# Editing a nanobody against a DUF1934 protein

The target, a DUF1934 domain-containing protein from Eubacteriales: MEKILIEIKGTQRYGKDTDVTELTTFGTIRDDGVAYIIRYKEELEEPEESVTVTVRVNKDESAVEMTRSGRSHASLLIERSKRHLCNYGTEFGNMLMGVYGRDIEADIENGRFDFEYDIDFNGAVASQNKVRLSFYKTAQ

The starting nanobody (VHH): QVQLVESGGGLVQAGGSLRLSCAASGFTIENLPVAWYRQAPGKEREWVAAIISGDGDTKYADSVKGRFTISRDNAKNTVYLQMNSLKPEDTAVYYCYVGVWREYWGQGTQVTVSA

Here is the predicted structure of the unmutated complex.
Amino acid sequence: MEKILIEIKGTQRYGKDTDVTELTTFGTIRDDGVAYIIRYKEELEEPEESVTVTVRVNKDESAVEMTRSGRSHASLLIERSKRHLCNYGTEFGNMLMGVYGRDIEADIENGRFDFEYDIDFNGAVASQNKVRLSFYKTAQ
Amino acid sequence: QVQLVESGGGLVQAGGSLRLSCAASGFTIENLPVAWYRQAPGKEREWVAAIISGDGDTKYADSVKGRFTISRDNAKNTVYLQMNSLKPEDTAVYYCYVGVWREYWGQGTQVTVSA
């Protein structure tokens, strides 16, 4: 397990509107032989708690599994050109969302992973999403 | 710039009604899950009503079921909470919540119900 500085850029499109989020934080990367696994925390304002995000990117670029653990819990299976039903757990109940993978790029040599996916509910697209992870090895 | 702005709070006597609005700007809320939360002084924030995306299914906390109604007007990009038969225990700051994975919160609006 190797310590990294990671920049996360998220782009969410809701109809014709776009929201861009950016986070720079410390995390870890490991290689399990099949995938690269990045893990980092997001700090929440209130209640004071953190959310752990784990991003598992297959080396062959076939799929990304992205897990968020906190008050809400979800594991997104993003597979190139396929739609998967994923359970999204909230305080007010579970929802089934469709997750369609559009593109996955795993450029370990330049420390950059990019992936795109759509989220839908019963076939109605709720958001079109793009994620860029840029990471850099840190001293010690 | 994404923004959720609540309005419609205020002081009301027990048995009265209020309608809260949550106007969204900088993103389209159609097809996103939406919810209202509330937080009374010294207590944890709790959900009270939600619209589950898809066919518009709604859910309510037991404490407000039958008294509160959540709705959405996609043309106005706005979420509503109609609160009827208000009780002093409904006194709280009410927060709008929209989204999935990337979640958006409003700044809150105060509702005070006097005996």
């Amino acid at each position: 397990m190797e310590k990294i500085l990671i920049e996360i850029k998220g782009t969410q499109r809701y109809g014709k509107d776009t929201d861009v989020t950016e986070l720079t934080t410390f995390g870890t990367i490991r290689d399990d032989g099949v995938a690269y696994i990045i893990r980092y925390k997001e700090e929440l304002e209130e209640p004071e708690e953190s959310v752990t995000v784990t991003v598992r990117v297959n080396k062959d670029e076939s799929a990304v599994e992205m897990t968020r653990s906190g008050r809400s819990h979800a594991s997104l299976l993003i597979e190139r050109s396929k739609r998967h039903l994923c359970n999204y757990g909230t305080e007010f109940g579970n929802m089934l969302m469709g997750v369609y993978g559009r593109d996955i790029e795993a450029d370990i040599e330049n420390g950059r992973f990019d992936f795109e996916y759509d989220i839908d509910f019963n076939g109605a697209v709720a958001s079109q999403n793009k994620v860029r992870l840029s990471f850099y090895k840190t001293a010690q | 710039q994404v923004q959720l702005v609540e309005s419609g709070g205020g002081l009301v006597q027990a048995g009265g009604s209020l309608r809260l609005s949550c106007a969204a700007s900088g993103f389209t809320i159609e097809n996103l899950p939406v919810a209202w939360y509330r937080q009374a002084p010294g207590k944890e924030r709790e959900w009270v009503a939600a619209i589950i995306s898809g066919d518009g299914d709604t859910k309510y906390a037991d404490s407000v079921k039958g008294r509160f109604t959540i709705s959405r007007d996609n043309a106005k990009n706005t979420v509503y909470l109609q609160m009827n038969s208000l009780k002093p225990e409904d006194t709280a700051v009410y927060y709008c919540y929209v989204g999935v994975w990337r979640e958006y919160w409003g700044q809150g609006t105060q509702v005070t119900v006097s005996a």

The site spans target strands carrying Y14, D19, R68, Y88, M95 and F121, along with a loop bearing E91 and F92. The binder meets it with all three complementarity-determining regions (CDRs) and some framework. Residues are numbered sequentially along each chain, not by an antibody scheme.

Every structure and binding change here is computed, not measured. Each round edits the binder and compares it with the reference, the best design so far.

## Round 1: K59R

Problem: K59 in CDR2 only grazes target F92. Is predicted binding enhanced by K59R?

Solution: Yes, the prediction improves. R59 hydrogen-bonds to the backbone of target F92 and N94, probably because arginine's broad guanidinium group can bridge acceptors that lysine cannot. K59R joins the reference.

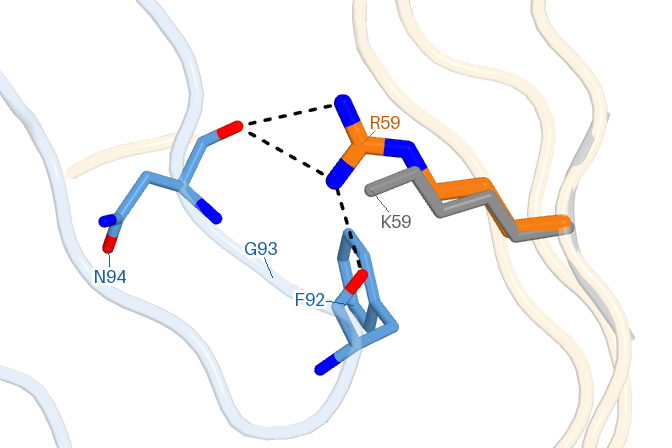
K59R beside target F92, G93 and N94, with the old side chain gray, the new one orange and target residues blue. The close-ups each come from a single predicted structure, whose polar contacts are dashed; the text counts only contacts that most of the models share.

## Round 2: R102I

Problem: R102 in CDR3 lies against target Q12 and T21. Does the R102I variant lose predicted affinity?

Solution: Yes, much of the predicted affinity is lost. The variant cannot be placed reliably on the target, so no contacts explain the drop. R102 stays.

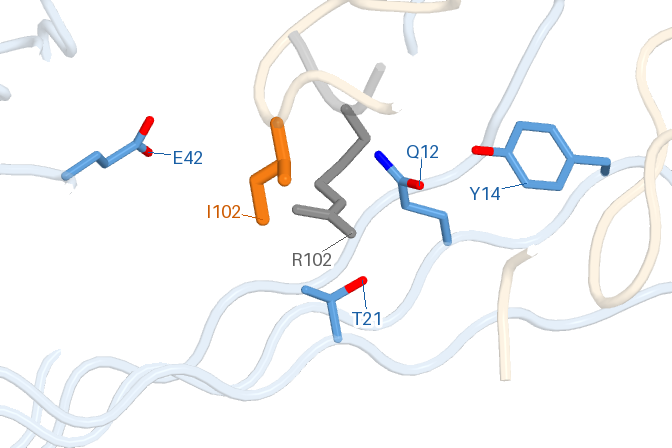
R102I near target Q12, Y14 and T21.

## Round 3: Y104R

Problem: Y104 in CDR3 rests against target Y14 and D19 and hydrogen-bonds to both. What is Y104R likely to do to binding?

Solution: Likely diminish it. R104 forms a salt bridge with target D19 but abandons Y14. A charge pair seems a poor substitute for a ring that both packs and hydrogen-bonds, and Y104 stays.

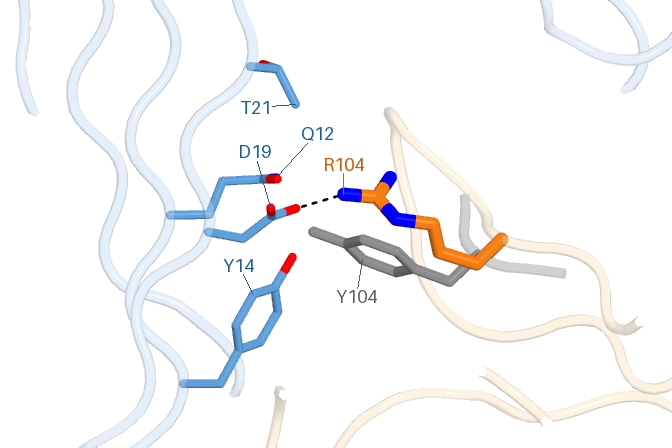
Y104R near target Q12, Y14 and D19.

## Round 4: Y104T

Problem: Threonine keeps a hydroxyl but drops the ring that meets target Y14 and D19. Is predicted binding enhanced by Y104T?

Solution: No, it is predicted to fall sharply. T104 makes no lasting contact, probably because it is too short. Binder V100 and W101 also lose contacts with target Y88, though G99 gains a backbone hydrogen bond there. The reference stands.

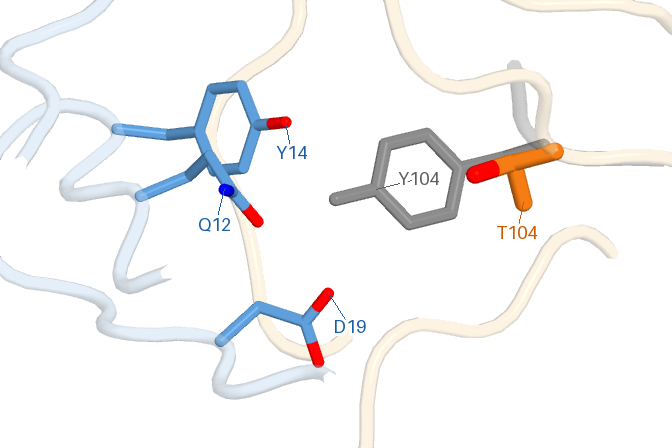
Y104T near target Q12, Y14 and D19.

## Round 5: V100I+R102Y

Problem: In CDR3, V100 nestles against target Y88, I119 and F121, while R102 meets Q12 and T21. Does V100I+R102Y lose predicted affinity?

Solution: Yes, predicted affinity is lost. Y102 keeps arginine's partners. I100 still touches target I119 and F121 but trades packing against Y88 for a backbone hydrogen bond, while binder W101 loses its own bond to Y88. The loop may sit less well, but neither edit can be singled out. Both are dropped.

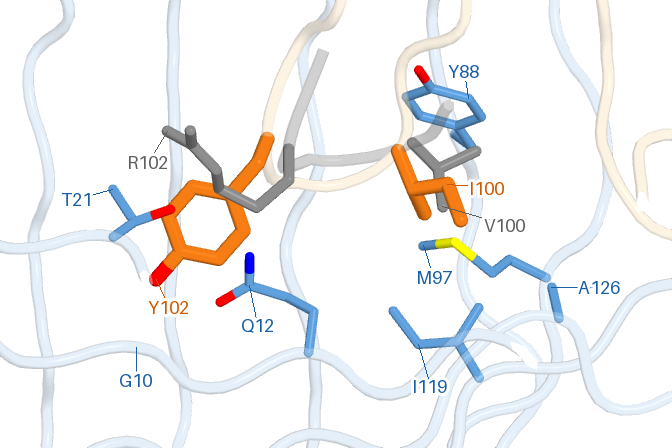
V100I+R102Y near target Q12, T21, Y88 and I119.

## Round 6: I52Y

Problem: I52 in CDR2 makes hydrophobic contact with target F92 and M95. What is I52Y likely to do to binding?

Solution: Likely diminish it greatly. No dependable bound structure emerges. Tyrosine may be too bulky here, though there are no contacts to confirm it. I52 stays.

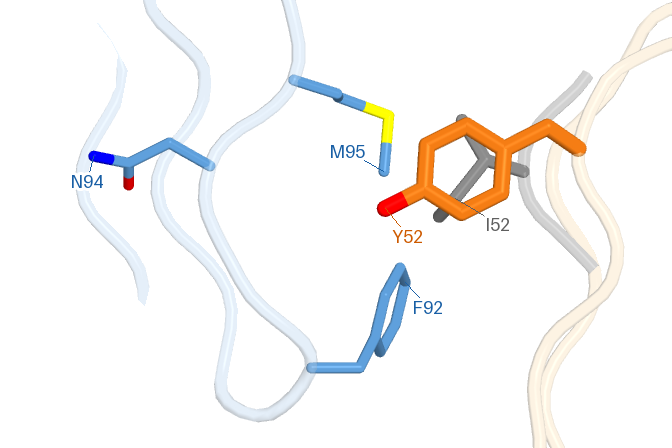
I52Y near target F92, N94 and M95.

## Round 7: F27N+Y97P

Problem: F27 in CDR1 touches target Y14, and Y97 at the base of CDR3 touches target F92. Is predicted binding enhanced by F27N+Y97P?

Solution: No, it is predicted to weaken greatly, and the binder's placement becomes uncertain. Asparagine removes a hydrophobic surface and proline could disrupt the strand leading into CDR3, so either might be responsible. Neither is kept.

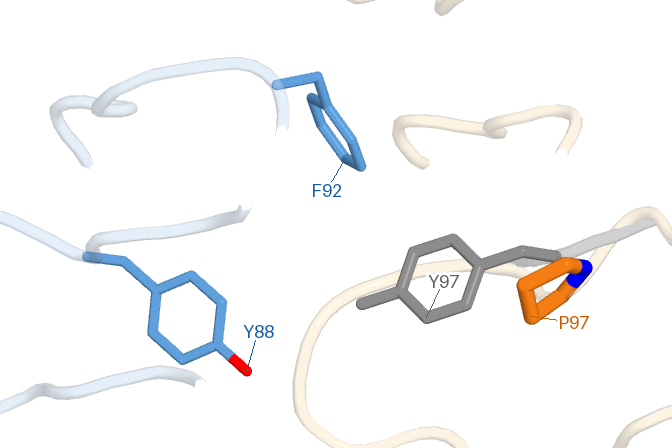
Y97P overlaid on the reference's pose, near target Y88 and F92.

## Round 8: R59K+G99A+V100P

Problem: R59 bonds to the backbone of target F92 and N94, G99 in CDR3 has no stable partner, and V100 touches target Y88, I119 and F121. Does R59K+G99A+V100P lose predicted affinity?

Solution: Yes, the predicted loss is large. A99 gains packing and a backbone hydrogen bond with target Y88, but K59 loses arginine's bonds and P100 merely brushes the target. Binder N31 and L32 lose contacts too. Undoing round 1 probably contributes, and proline may distort CDR3. The reference stands.

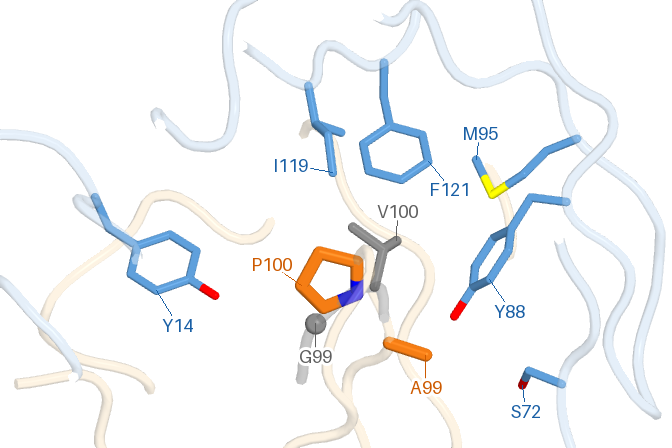
G99A+V100P near target Y14, Y88, I119 and F121.

## Round 9: A35G+R59M+R102K

Problem: A35 at the end of CDR1 touches target F92, R59 bonds to the same target loop, and R102 meets target Q12 and T21. What is A35G+R59M+R102K likely to do to binding?

Solution: Likely diminish it severely, with no trustworthy arrangement of the complex. Methionine's side chain cannot donate arginine's hydrogen bonds and glycine removes a methyl group, but the cause remains unresolved. All are dropped.

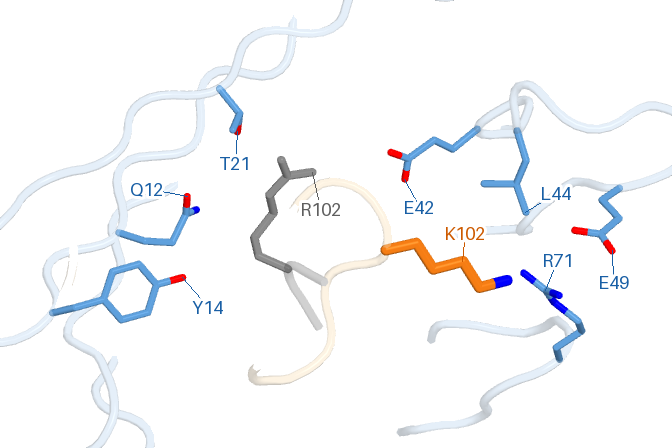
R102K overlaid on the reference's pose, near target Q12, Y14 and T21.

## Round 10: T28Q+S53P

Problem: T28 in CDR1 skims target Y14 and D17, and S53 in CDR2 touches target F121. Is predicted binding enhanced by T28Q+S53P?

Solution: Yes, the prediction improves. Q28 hydrogen-bonds to target D17, while P53 keeps the F121 contact. Glutamine's reach may help, as may proline's stiffening of CDR2, but the credit cannot be divided. Both join the reference.

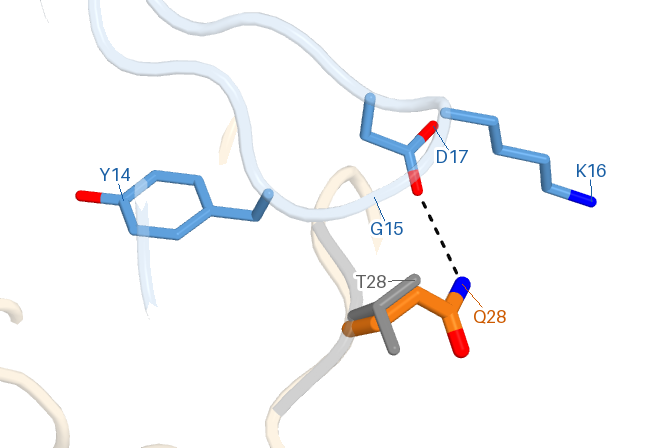
T28Q near target Y14, G15, K16 and D17.

## Round 11: E103T

Problem: E103 in CDR3 forms a salt bridge with target R68 and hydrogen bonds with S72 and Y88. Does E103T lose predicted affinity?

Solution: No, predicted affinity is essentially preserved, although T103 holds no persistent contact. Polar bonds can gain little over bonds to water, and binder R45 no longer sits near the like-charged target R71, which may compensate. With no clear gain, E103 stays.

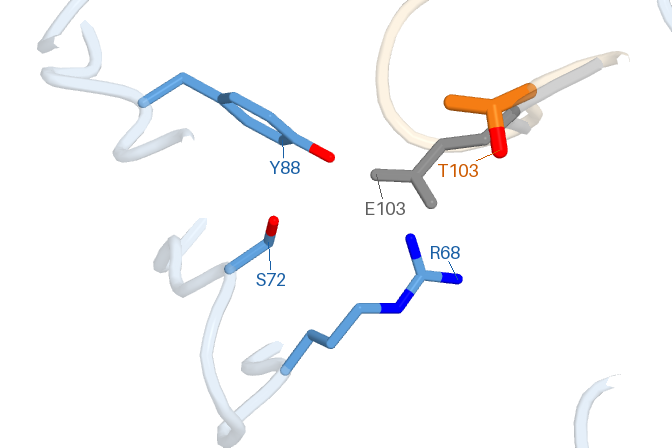
E103T near target R68, S72 and Y88.

## Round 12: P53T+V100A

Problem: P53 touches target F121, and V100 now contacts target Y88, M97, I119 and F121. What is P53T+V100A likely to do to binding?

Solution: Likely diminish it. T53 keeps target F121, but A100 no longer reaches M97 or I119. It gains a backbone hydrogen bond to target Y88 as binder W101 loses one. An underfilled hydrophobic patch is plausible, though losing proline may also matter. Neither edit is kept.

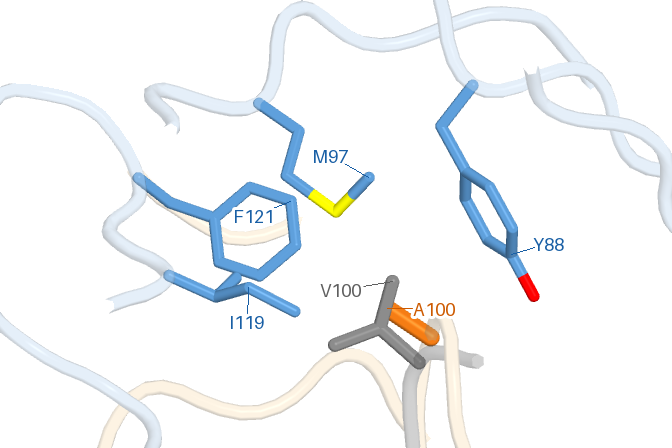
V100A near target Y88, M97, I119 and F121.

## Round 13: F27M+Y97I+R102I

Problem: F27 touches target Y14, Y97 touches target F92, and R102 touches target Q12 and T21. Is predicted binding enhanced by F27M+Y97I+R102I?

Solution: Yes, it is predicted to strengthen. M27 keeps target Y14 and adds a backbone hydrogen bond to D17, while binder Q28 gains target G15. I97 has no regular partner, and I102 keeps only target Q12. Binder W47 loses target E91, and binder E103 loses its salt bridge.

A closer CDR1 fit may outweigh these losses, but no edit is isolated. R102I fared very poorly alone in round 2, so its effect apparently depends on the surrounding sequence. All three join the reference.

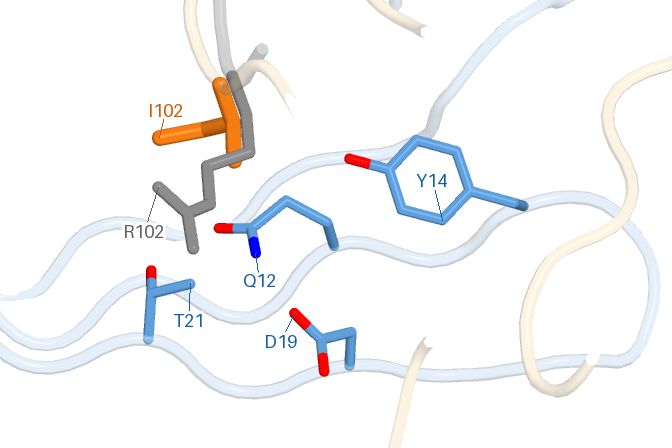
R102I near target Q12, Y14, D19 and T21.

## Round 14: L32W

Problem: L32 in CDR1 sits against target Y14 and A126. Does L32W lose predicted affinity?

Solution: Yes, predicted affinity falls, even though W32 adds target I119, F121 and S127. Binder M27 loses its bond to target D17, and binder Q28 stops packing against target Y14 and G15. The large ring probably displaces the rest of CDR1. L32 stays.

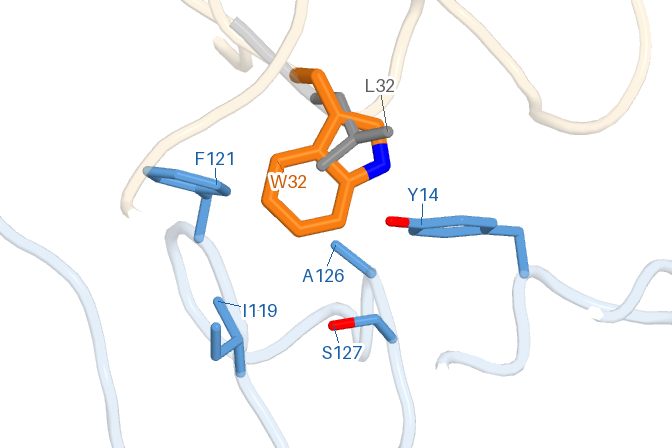
L32W near target Y14, I119, F121, A126 and S127.

## Round 15: Q28Y+W101S

Problem: Q28 lies along target Y14, G15 and K16, hydrogen-bonding to D17 and the Y14 backbone. W101 in CDR3 covers target M66, T67, R68 and L76, with backbone hydrogen bonds to R68 and Y88. What is Q28Y+W101S likely to do to binding?

Solution: Likely diminish it greatly. Y28 touches only target K16, and S101 retains only the backbone bond to target R68. Both the lost tryptophan surface and the lost CDR1 bonds could be costly. The reference stands.

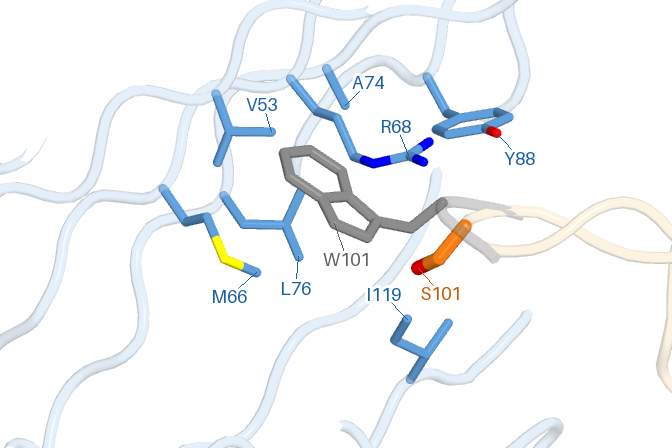
W101S near target M66, R68, L76 and Y88.

## Round 16: A50Y

Problem: A50 in CDR2 touches target F92. Is predicted binding enhanced by A50Y?

Solution: No, it is predicted to weaken. Y50 reaches target M95 as well as F92, but binder I52 loses F92 and binder E103 loses its bond to target S72. Tyrosine seems to crowd out its neighbor, so A50 stays.

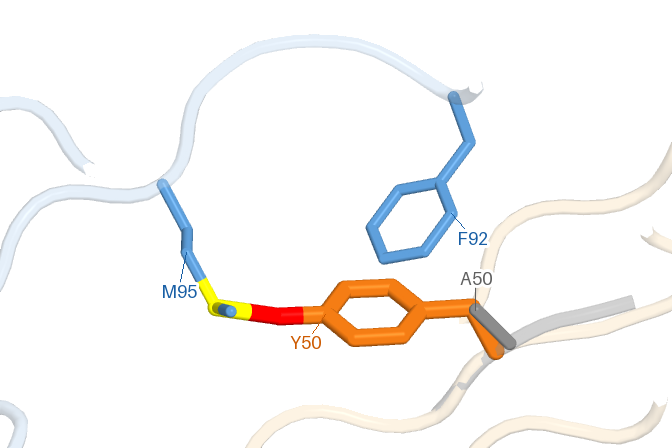
A50Y near target F92 and M95.

## The resulting design

The best design comes from round 13 and carries F27M+T28Q+S53P+K59R+Y97I+R102I. It is predicted to bind far better than the start, with a confidently modelled interface.

Its sequence: QVQLVESGGGLVQAGGSLRLSCAASGMQIENLPVAWYRQAPGKEREWVAAIIPGDGDTRYADSVKGRFTISRDNAKNTVYLQMNSLKPEDTAVYYCIVGVWIEYWGQGTQVTVSA

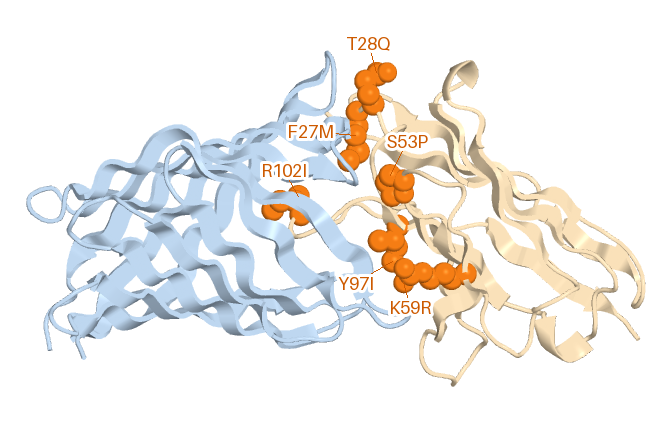
The final complex, with the target pale blue, the binder pale orange and side chains that differ from the start as orange spheres.

## What this target wants

Around target F92 and M95, the predictions favor compact hydrophobic side chains, as at binder A50 and I52, with R59 bonding to the loop backbone. At target Y14 and D19, they favor a ring that also hydrogen-bonds, binder Y104.

Evidence from combined edits is less certain. It favors V100 against target Y88, M97, I119 and F121, a large aromatic W101 over target M66 to R68 and L76, and P53 beside target F121. Along target Y14 to D17, it favors hydrophobic M27 and a hydrogen-bonding Q28.

Binder position 103 can give up its charge at little predicted cost, while position 102 depends on context. The predictions discourage bulky aromatics at binder positions 32, 50 and 52 and, more tentatively, proline at 97 or 100. They also warn against buying new contacts by displacing neighbors that already fit.